The starting design is a nanobody against the archaeal ribosome-binding protein aMBF1 from Nostocaceae, possibly just one domain of it.

Target: MTQQILPLMHPREFLYEFPLTYGQLAQQLGVTIYAVDNWMGNRANPSRQTQRQVADFAARLKENAQLRKSVLSTEAEE

Starting binder: QVQLQESGGGLVQPGGSLRLSCAASGTIYRFDPMGWYRQAPGKERELVASILDDRNIYYAESVEGRFTISRDNVKNTLYLQMNSLKPEDTAMYYCRDRRTDSWGQGTQVTVSS

Predicted complex (target, then binder):
């Protein structure tokens, strides 16, 4: 198990770079789509831990082309 | 609940152009991230272009430089301008609201000589 502290990344910054749906991001973060919707609408602020999770996920997508392809596809997450 | 309706598909010769429209009914589309997807027979549905907050736009490599996504937030309508069409662009084209995960019914684009 590899743990690394990554830079913080707001979900808005993430969704600018990676064209996921709110539901796809929510699934990967283990949160509800409502949490993502509230962050994107500025009705709530993501925690520092959440922003580290987002940054970690972005790094994983950059490192793993198959994962990136599957997450961007609506059929990959089964 | 959001309902999406695509239009503008049809039969066109290689090198031709089409403009797809996706009309949205319901509230709250002007800031939703939206996308165009396509599915050719026997293939998986793939992302073609997407737009977030009107300033960030993504294109698949296969269409970059040929396709342009845009939207009219007053009319609640998403567009895909498709130029220099190729036979491999033949597919059913769908719009999708990336916030609500809603799909339209699709519009067929066929590029054939």
């Amino acid at each position: 198990m590899t743990q690394q502290i990554l830079p913080l990344m707001h979900p808005r910054e993430f969704l600018y770079e990676f064209p996921l749906t709110y539901g796809q991001l929510a699934q990967q973060l283990g949160v509800t789509i409502y949490a993502v919707d509230n962050w994107m609408g500025n009705r709530a602020n993501p925690s520092r831990q959440t922003q580290r999770q987002v940054a970690d996920f972005a790094a994983r997508l950059k490192e793993n082309a198959q994962l990136r392809k599957s997450v961007l596809s609506t059929e990959a997450e089964e | 609940q959001v309902q999406l309706q695509e239009s503008g598909g049809g039969l066109v010769q290689p090198g031709g152009s089409l403009r797809l429209s996706c009309a949205a009914s319901g509230t709250i589309y002007r800031f939703d991230p939206m996308g165009w997807y396509r599915q050719a027979p026997g293939k998986e549905r793939e992302l073609v272009a997407s737009i977030l907050d009107d300033r960030n736009i993504y294109y698949a490599e296969s269409v970059e430089g040929r396709f342009t996504i845009s939207r009219d937030n007053v009319k609640n309508t998403l567009y895909l301008q498709m130029n220099s069409l190729k036979p491999e662009d033949t597919a059913m084209y769908y719009c999708r609201d990336r916030r609500t995960d809603s799909w339209g019914q699709g519009t067929q684009v066929t590029v054939s000589s």

The binder's CDR loops meet target Leu15, Tyr16 and the stretch from Pro19 to Tyr22, while its framework touches target Pro19 and Thr74. Every structure and binding outcome here is computed rather than measured.

## Variant 1

Problem: Binder Pro33, in CDR1, rests against target Tyr22. Would Pro33→Val be predicted to bind less well than the start?

Solution: Yes, less well, so the start remains the running best. No reliable pose emerges to explain why.

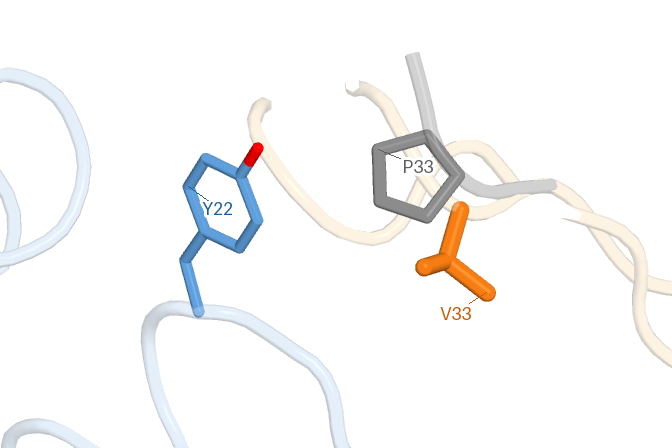
Pro33→Val on the earlier pose near target Tyr22, with the old side chain gray, the new orange and target residues blue. Throughout, dashed lines are the polar contacts of just the one model drawn; some don't hold up in repeat predictions, and the text doesn't count them.

## Variant 2

Problem: Binder Tyr58, in CDR2, touches target Pro19. Does Tyr58→Trp improve or worsen predicted binding?

Solution: It improves it and is carried forward. Trp58 keeps Pro19 and adds target Leu72, probably because its larger ring covers more nonpolar surface. Binder Arg99 gains a salt bridge to target Asp37, while binder Trp103 leaves target Thr74.

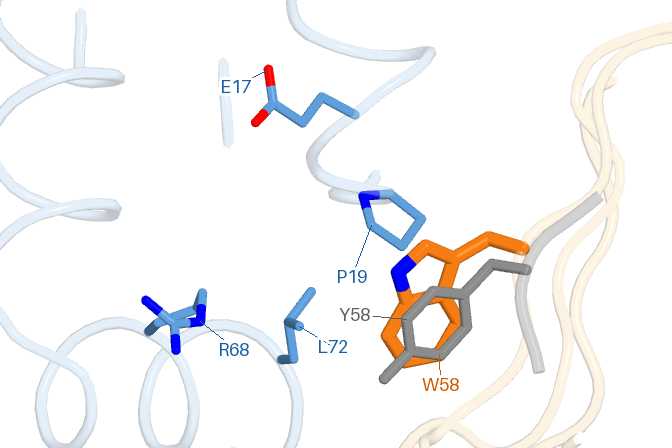
Tyr58→Trp near target Pro19 and Leu72.

## Variant 3

Problem: Binder Arg98, in CDR3, touches target Pro19 and Thr21 and hydrogen-bonds to the backbone of Leu20 and Tyr22. Is modelled binding better or worse after Arg98→Trp?

Solution: Much worse, with no dependable pose. A rigid ring may be unable to reach the backbone as arginine does.

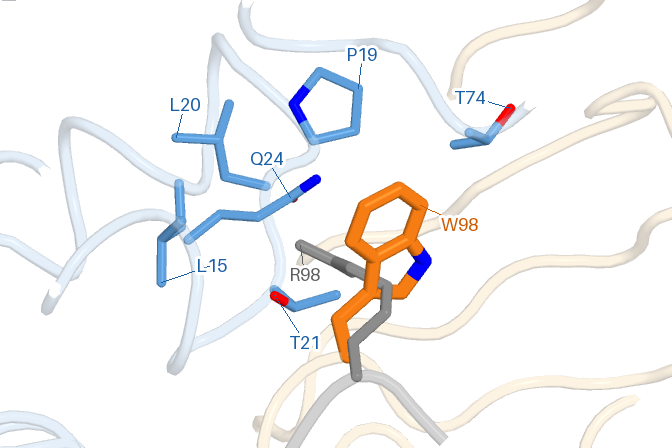
Arg98→Trp near target Pro19, Leu20 and Thr21.

## Variant 4

Problem: Binder Leu52 touches target Leu15 and Tyr16, binder Trp58 covers target Pro19 and Leu72, and binder Arg96 forms a salt bridge with target Glu75. Is Leu52→Tyr with Trp58→Met and Arg96→Lys a predicted upgrade?

Solution: No, a large downgrade. The binder's placement is uncertain, and no single mutation can be blamed.

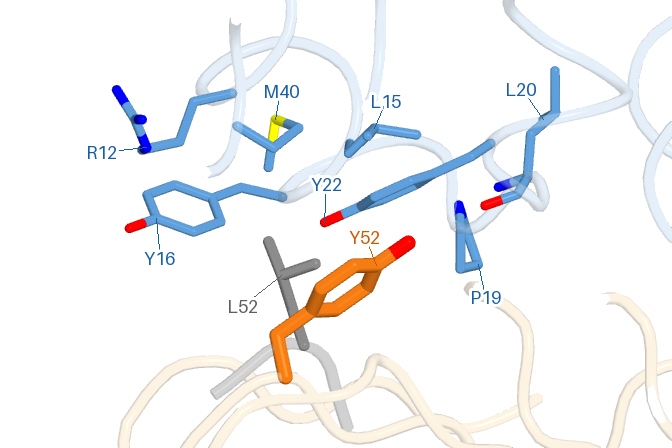
Leu52→Tyr on the earlier pose, near target Leu15 and Tyr16.

## Variant 5

Problem: Binder Pro33, Trp58 and Arg98 meet target Tyr22, Pro19 and the Leu20 backbone, respectively. Might Pro33→Leu, Trp58→Tyr and Arg98→Gln together be expected to weaken binding?

Solution: Yes, poorer binding is expected. In a different pose, Leu33 touches target Leu15, Tyr16 and Met40, Tyr58 meets target Tyr16 and Glu17, and Gln98 hydrogen-bonds to the target backbone at Leu15, Phe18 and Leu20. These contacts do not explain the decline.

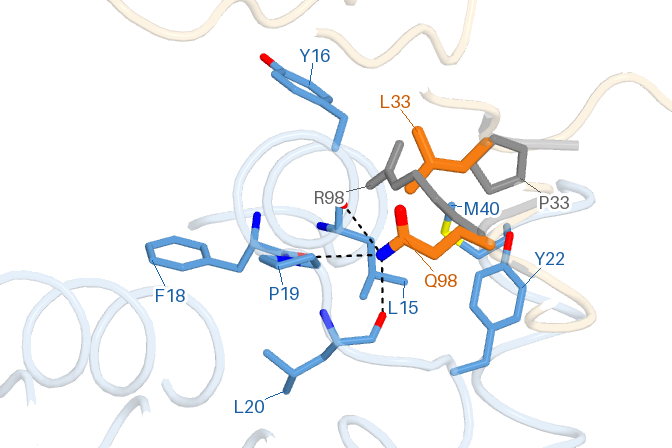
Arg98→Gln and Pro33→Leu near target Leu15 and Leu20, with the old binder on the new pose.

## Variant 6

Problem: Binder Pro33, Leu52 and Arg99 contact target Tyr22, Leu15 and Asp37, respectively. Imagine Pro33→Ile, Leu52→Met and Arg99→Met together. How would predicted affinity compare with the running best?

Solution: It is far lower, without a trustworthy pose. Methionine cannot keep the Asp37 salt bridge, which may contribute.

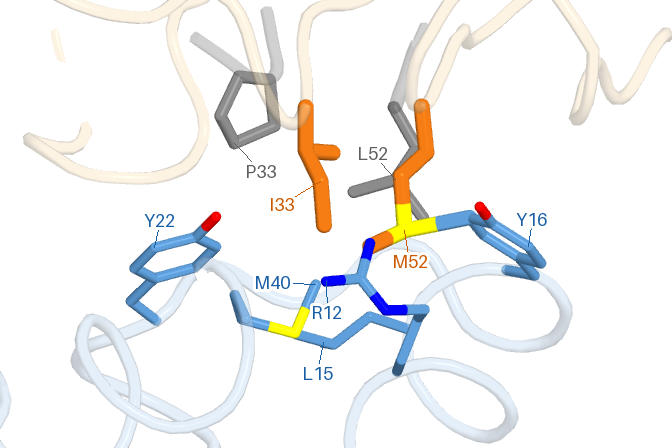
Leu52→Met and Pro33→Ile near target Leu15, Tyr16 and Tyr22.

## Variant 7

Problem: Binder Pro33 offers target Tyr22 a nonpolar ring. Would Pro33→Lys be predicted to bind less well than the running best?

Solution: Yes, far less well, and its placement is unresolved. A long, charged side chain probably suits this largely nonpolar patch poorly.

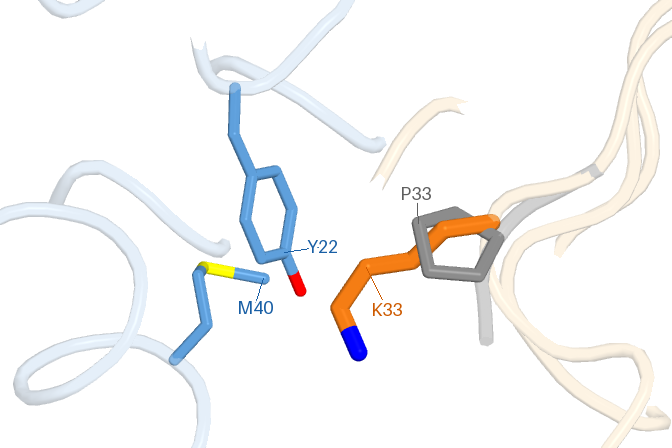
Pro33→Lys on the earlier pose, near target Tyr22 and Met40.

## Variant 8

Problem: Binder Trp58 and Arg98 touch target Pro19, and binder Arg99 pairs with target Asp37. Do Trp58→Tyr, Arg98→Phe and Arg99→Asn improve or worsen predicted binding?

Solution: They worsen it greatly, leaving no reliable pose. Losing both arginines' polar contacts is a possible cause.

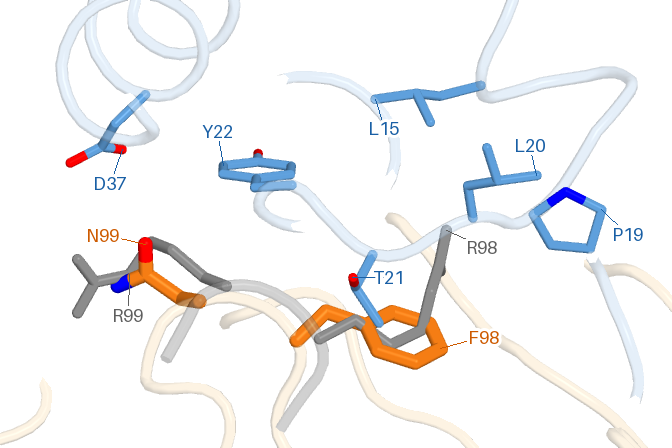
Arg98→Phe and Arg99→Asn on the earlier pose, near target Leu20, Tyr22 and Asp37.

## Variant 9

Problem: Binder Pro33 meets target Tyr22, while binder Asp53 hydrogen-bonds to target Tyr16, which binder Asn56 also touches. Is modelled binding better or worse after Pro33→Leu, Asp53→Gln and Asn56→Lys?

Solution: Much worse. The pose is uncertain, perhaps because contacts with both target tyrosines are disturbed at once.

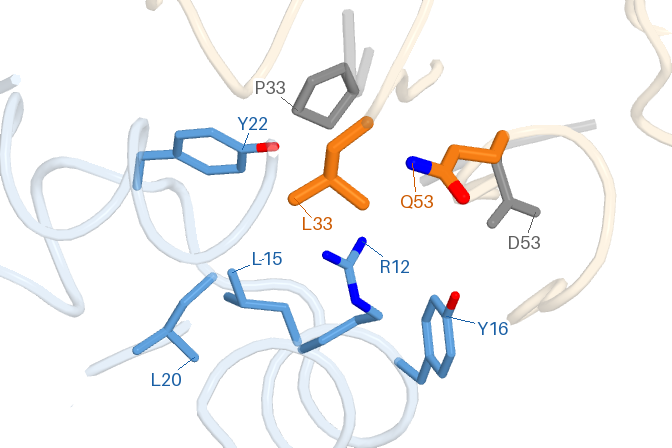
Pro33→Leu and Asp53→Gln near target Tyr16 and Tyr22.

## Variant 10

Problem: Binder Pro33, Ser50 and Asp53 contact target Tyr22, Pro19 and Tyr16, respectively. Is Pro33→Tyr with Ser50→Ile and Asp53→Met a predicted upgrade?

Solution: No, a steep downgrade with no convincing placement. The bulkier side chains may crowd the interface.

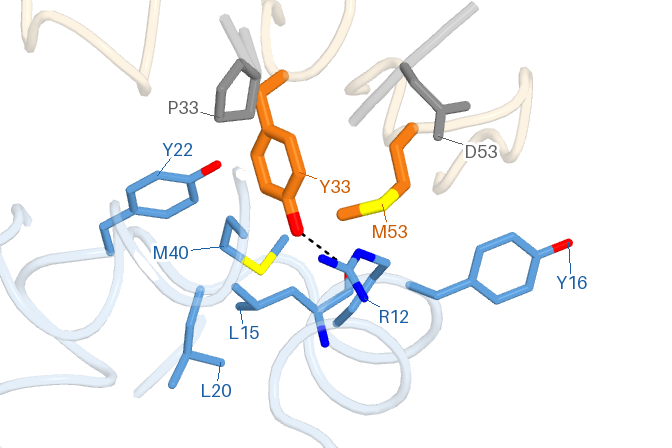
Pro33→Tyr and Asp53→Met near target Tyr16 and Tyr22.

## Variant 11

Problem: Binder Leu52 lies against target Leu15 and Tyr16. Might Leu52→Ile be expected to bind more poorly?

Solution: Yes, far poorer binding is expected, and no clear pose forms. Branching nearer the backbone may fit badly against this target helix, even at the same size.

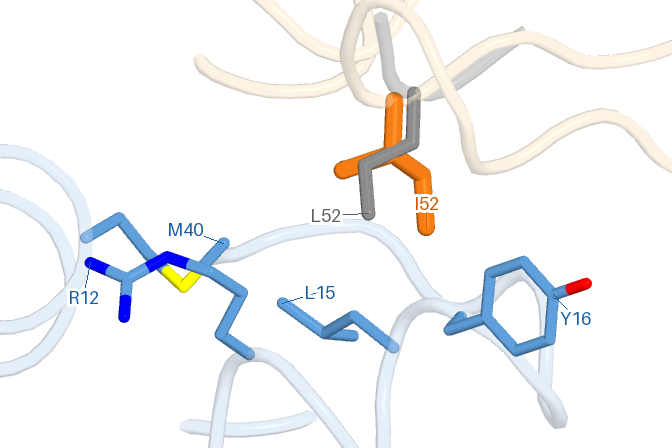
Leu52→Ile near target Leu15 and Tyr16.

## Variant 12

Problem: Binder Asn56, Trp58 and Arg99 meet target Tyr16, Pro19 and Asp37, respectively. Imagine Asn56→Arg, Trp58→His and Arg99→His together. How would predicted affinity compare?

Solution: It is much lower, and the pose is unreliable. A smaller ring at 58 and a lost salt bridge could both matter.

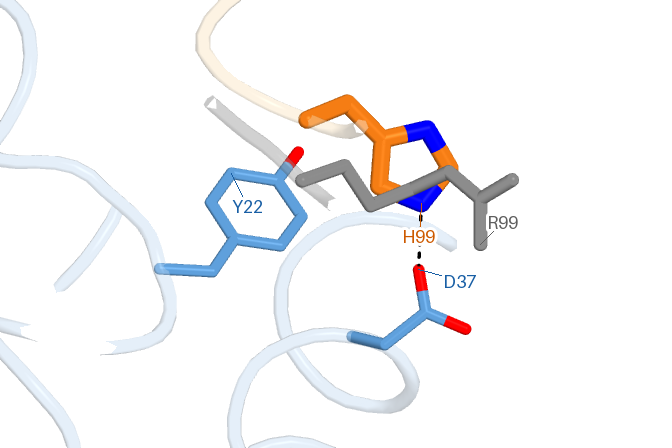
Arg99→His near target Tyr22 and Asp37.

## Variant 13

Problem: Binder Phe31 makes no lasting contact, while binder Pro33 and Arg98 meet target Tyr22 and the preceding loop. Would Phe31→Tyr with Pro33→Val and Arg98→Gln be predicted to bind less well than the running best?

Solution: No, far better, and all three are carried forward. The pose shifts. Tyr31 lies against target Tyr22, Met40 and Gly41 and hydrogen-bonds to Asp37 and Arg43. Val33 touches target Leu15, Tyr16 and Tyr22, and Gln98 bonds to the target backbone at Leu15, Phe18 and Leu20. Binder Leu52 moves to target Arg12.

The new hydroxyl and amide plausibly anchor either side of a nonpolar patch. Val33 lost on its own and Gln98 lost in another combination, so the gain may depend on the set.

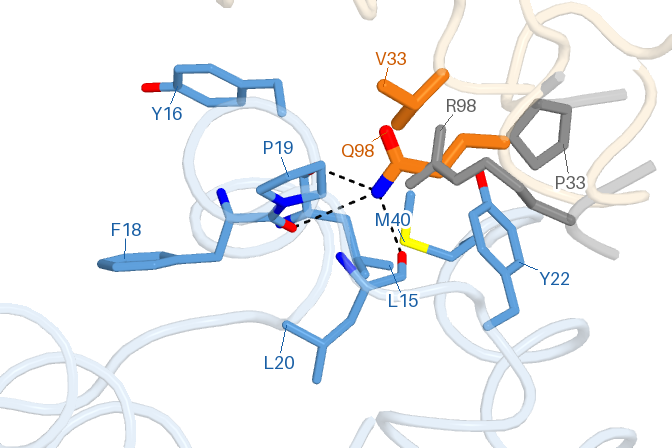
Arg98→Gln and Pro33→Val near target Leu15, Phe18, Leu20 and Tyr22.

## Variant 14

Problem: Binder Tyr31 bonds to target Asp37 and Arg43, while binder Val33 and Trp58 both touch target Tyr16. Do Tyr31→Phe, Val33→Ile and Trp58→Tyr improve or worsen predicted binding?

Solution: They worsen it sharply, with no dependable pose. The missing hydroxyl at 31 may matter, though its effect is not isolated.

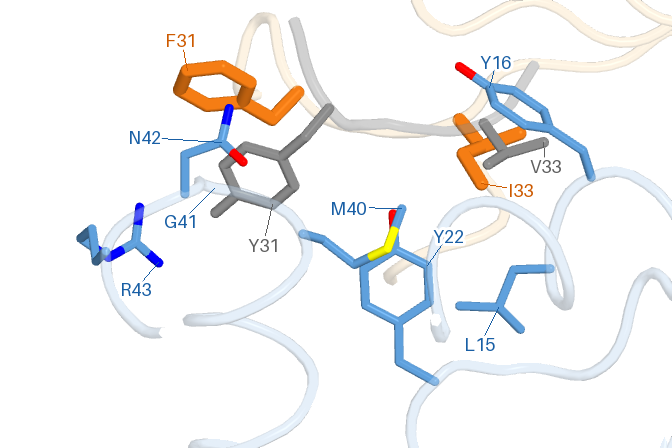
Tyr31→Phe and Val33→Ile near target Tyr22, Met40 and Arg43.

## Variant 15

Problem: Binder Ile57 only grazes target Tyr16. Is modelled binding better or worse after Ile57→Leu?

Solution: Neither, it should be similar, and Ile57 stays. Leucine makes the same marginal contact, so little seems to change.

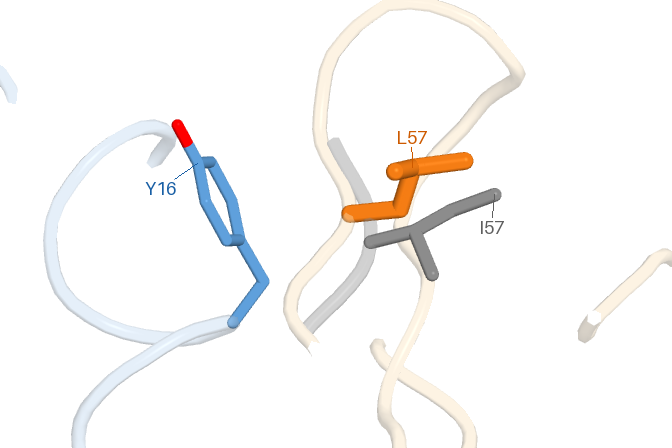
Ile57→Leu near target Tyr16.

## Variant 16

Problem: Binder Tyr31, Val33 and Gln98 all touch target Tyr22, and Gln98 also bonds to the target backbone. Imagine Tyr31→Glu, Val33→Ile and Gln98→Met together. How would predicted affinity compare?

Solution: It is far lower. In a shifted pose, Glu31 has no stable contact, Ile33 touches target Leu15 and Tyr22, and Met98 lies along target Pro19 to Thr21. Losing tyrosine's contacts and glutamine's hydrogen bonds probably outweighs contacts gained elsewhere.

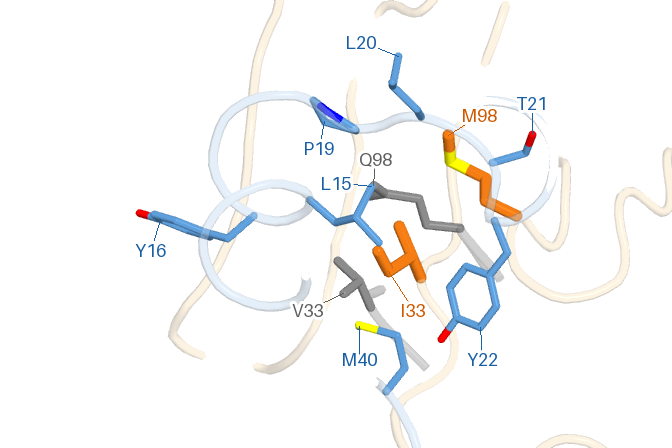
Gln98→Met and Val33→Ile near target Leu15, Pro19 and Tyr22.

## Variant 17

Problem: Binder Thr100, in CDR3, has no persistent target contact. Is Thr100→Asn a predicted upgrade over the running best?

Solution: No, a downgrade. Asn100 also lacks a lasting contact, but binder Tyr31 loses its hydrogen bonds to target Asp37 and Arg43, suggesting an indirect effect.

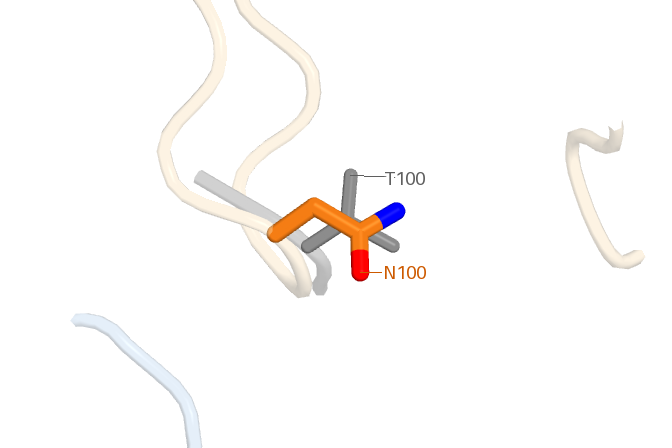
Thr100→Asn, with no target residue close enough to draw.

## What the predictions favor

The overall best is variant 13, carrying Phe31→Tyr, Pro33→Val, Tyr58→Trp and Arg98→Gln. It is predicted to bind far better than the start, with moderate confidence in its interface.

Its sequence: QVQLQESGGGLVQPGGSLRLSCAASGTIYRYDVMGWYRQAPGKERELVASILDDRNIWYAESVEGRFTISRDNVKNTLYLQMNSLKPEDTAMYYCRDQRTDSWGQGTQVTVSS

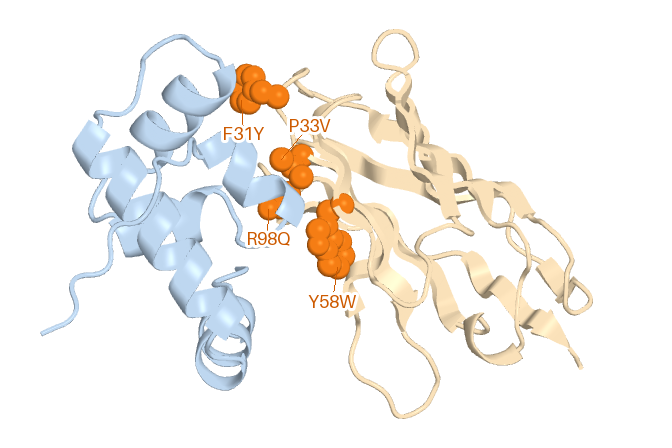
The final complex, with the target pale blue, the binder pale orange and side chains changed from the start as orange spheres.

The predictions favor a combination around target Tyr22: a hydroxyl-bearing ring at binder position 31 to reach target Asp37 and Arg43, a compact nonpolar side chain at 33, and an amide at 98 to bond to the target backbone. They also favor binder Trp58 against target Tyr16 and Glu17, Leu52 against target Arg12 and Met40, and keeping binder Thr100.

In the backgrounds tried, they disfavor lysine at 33, isoleucine at 52, tryptophan at 98, valine at 33 without its partners, and combinations that remove Tyr31.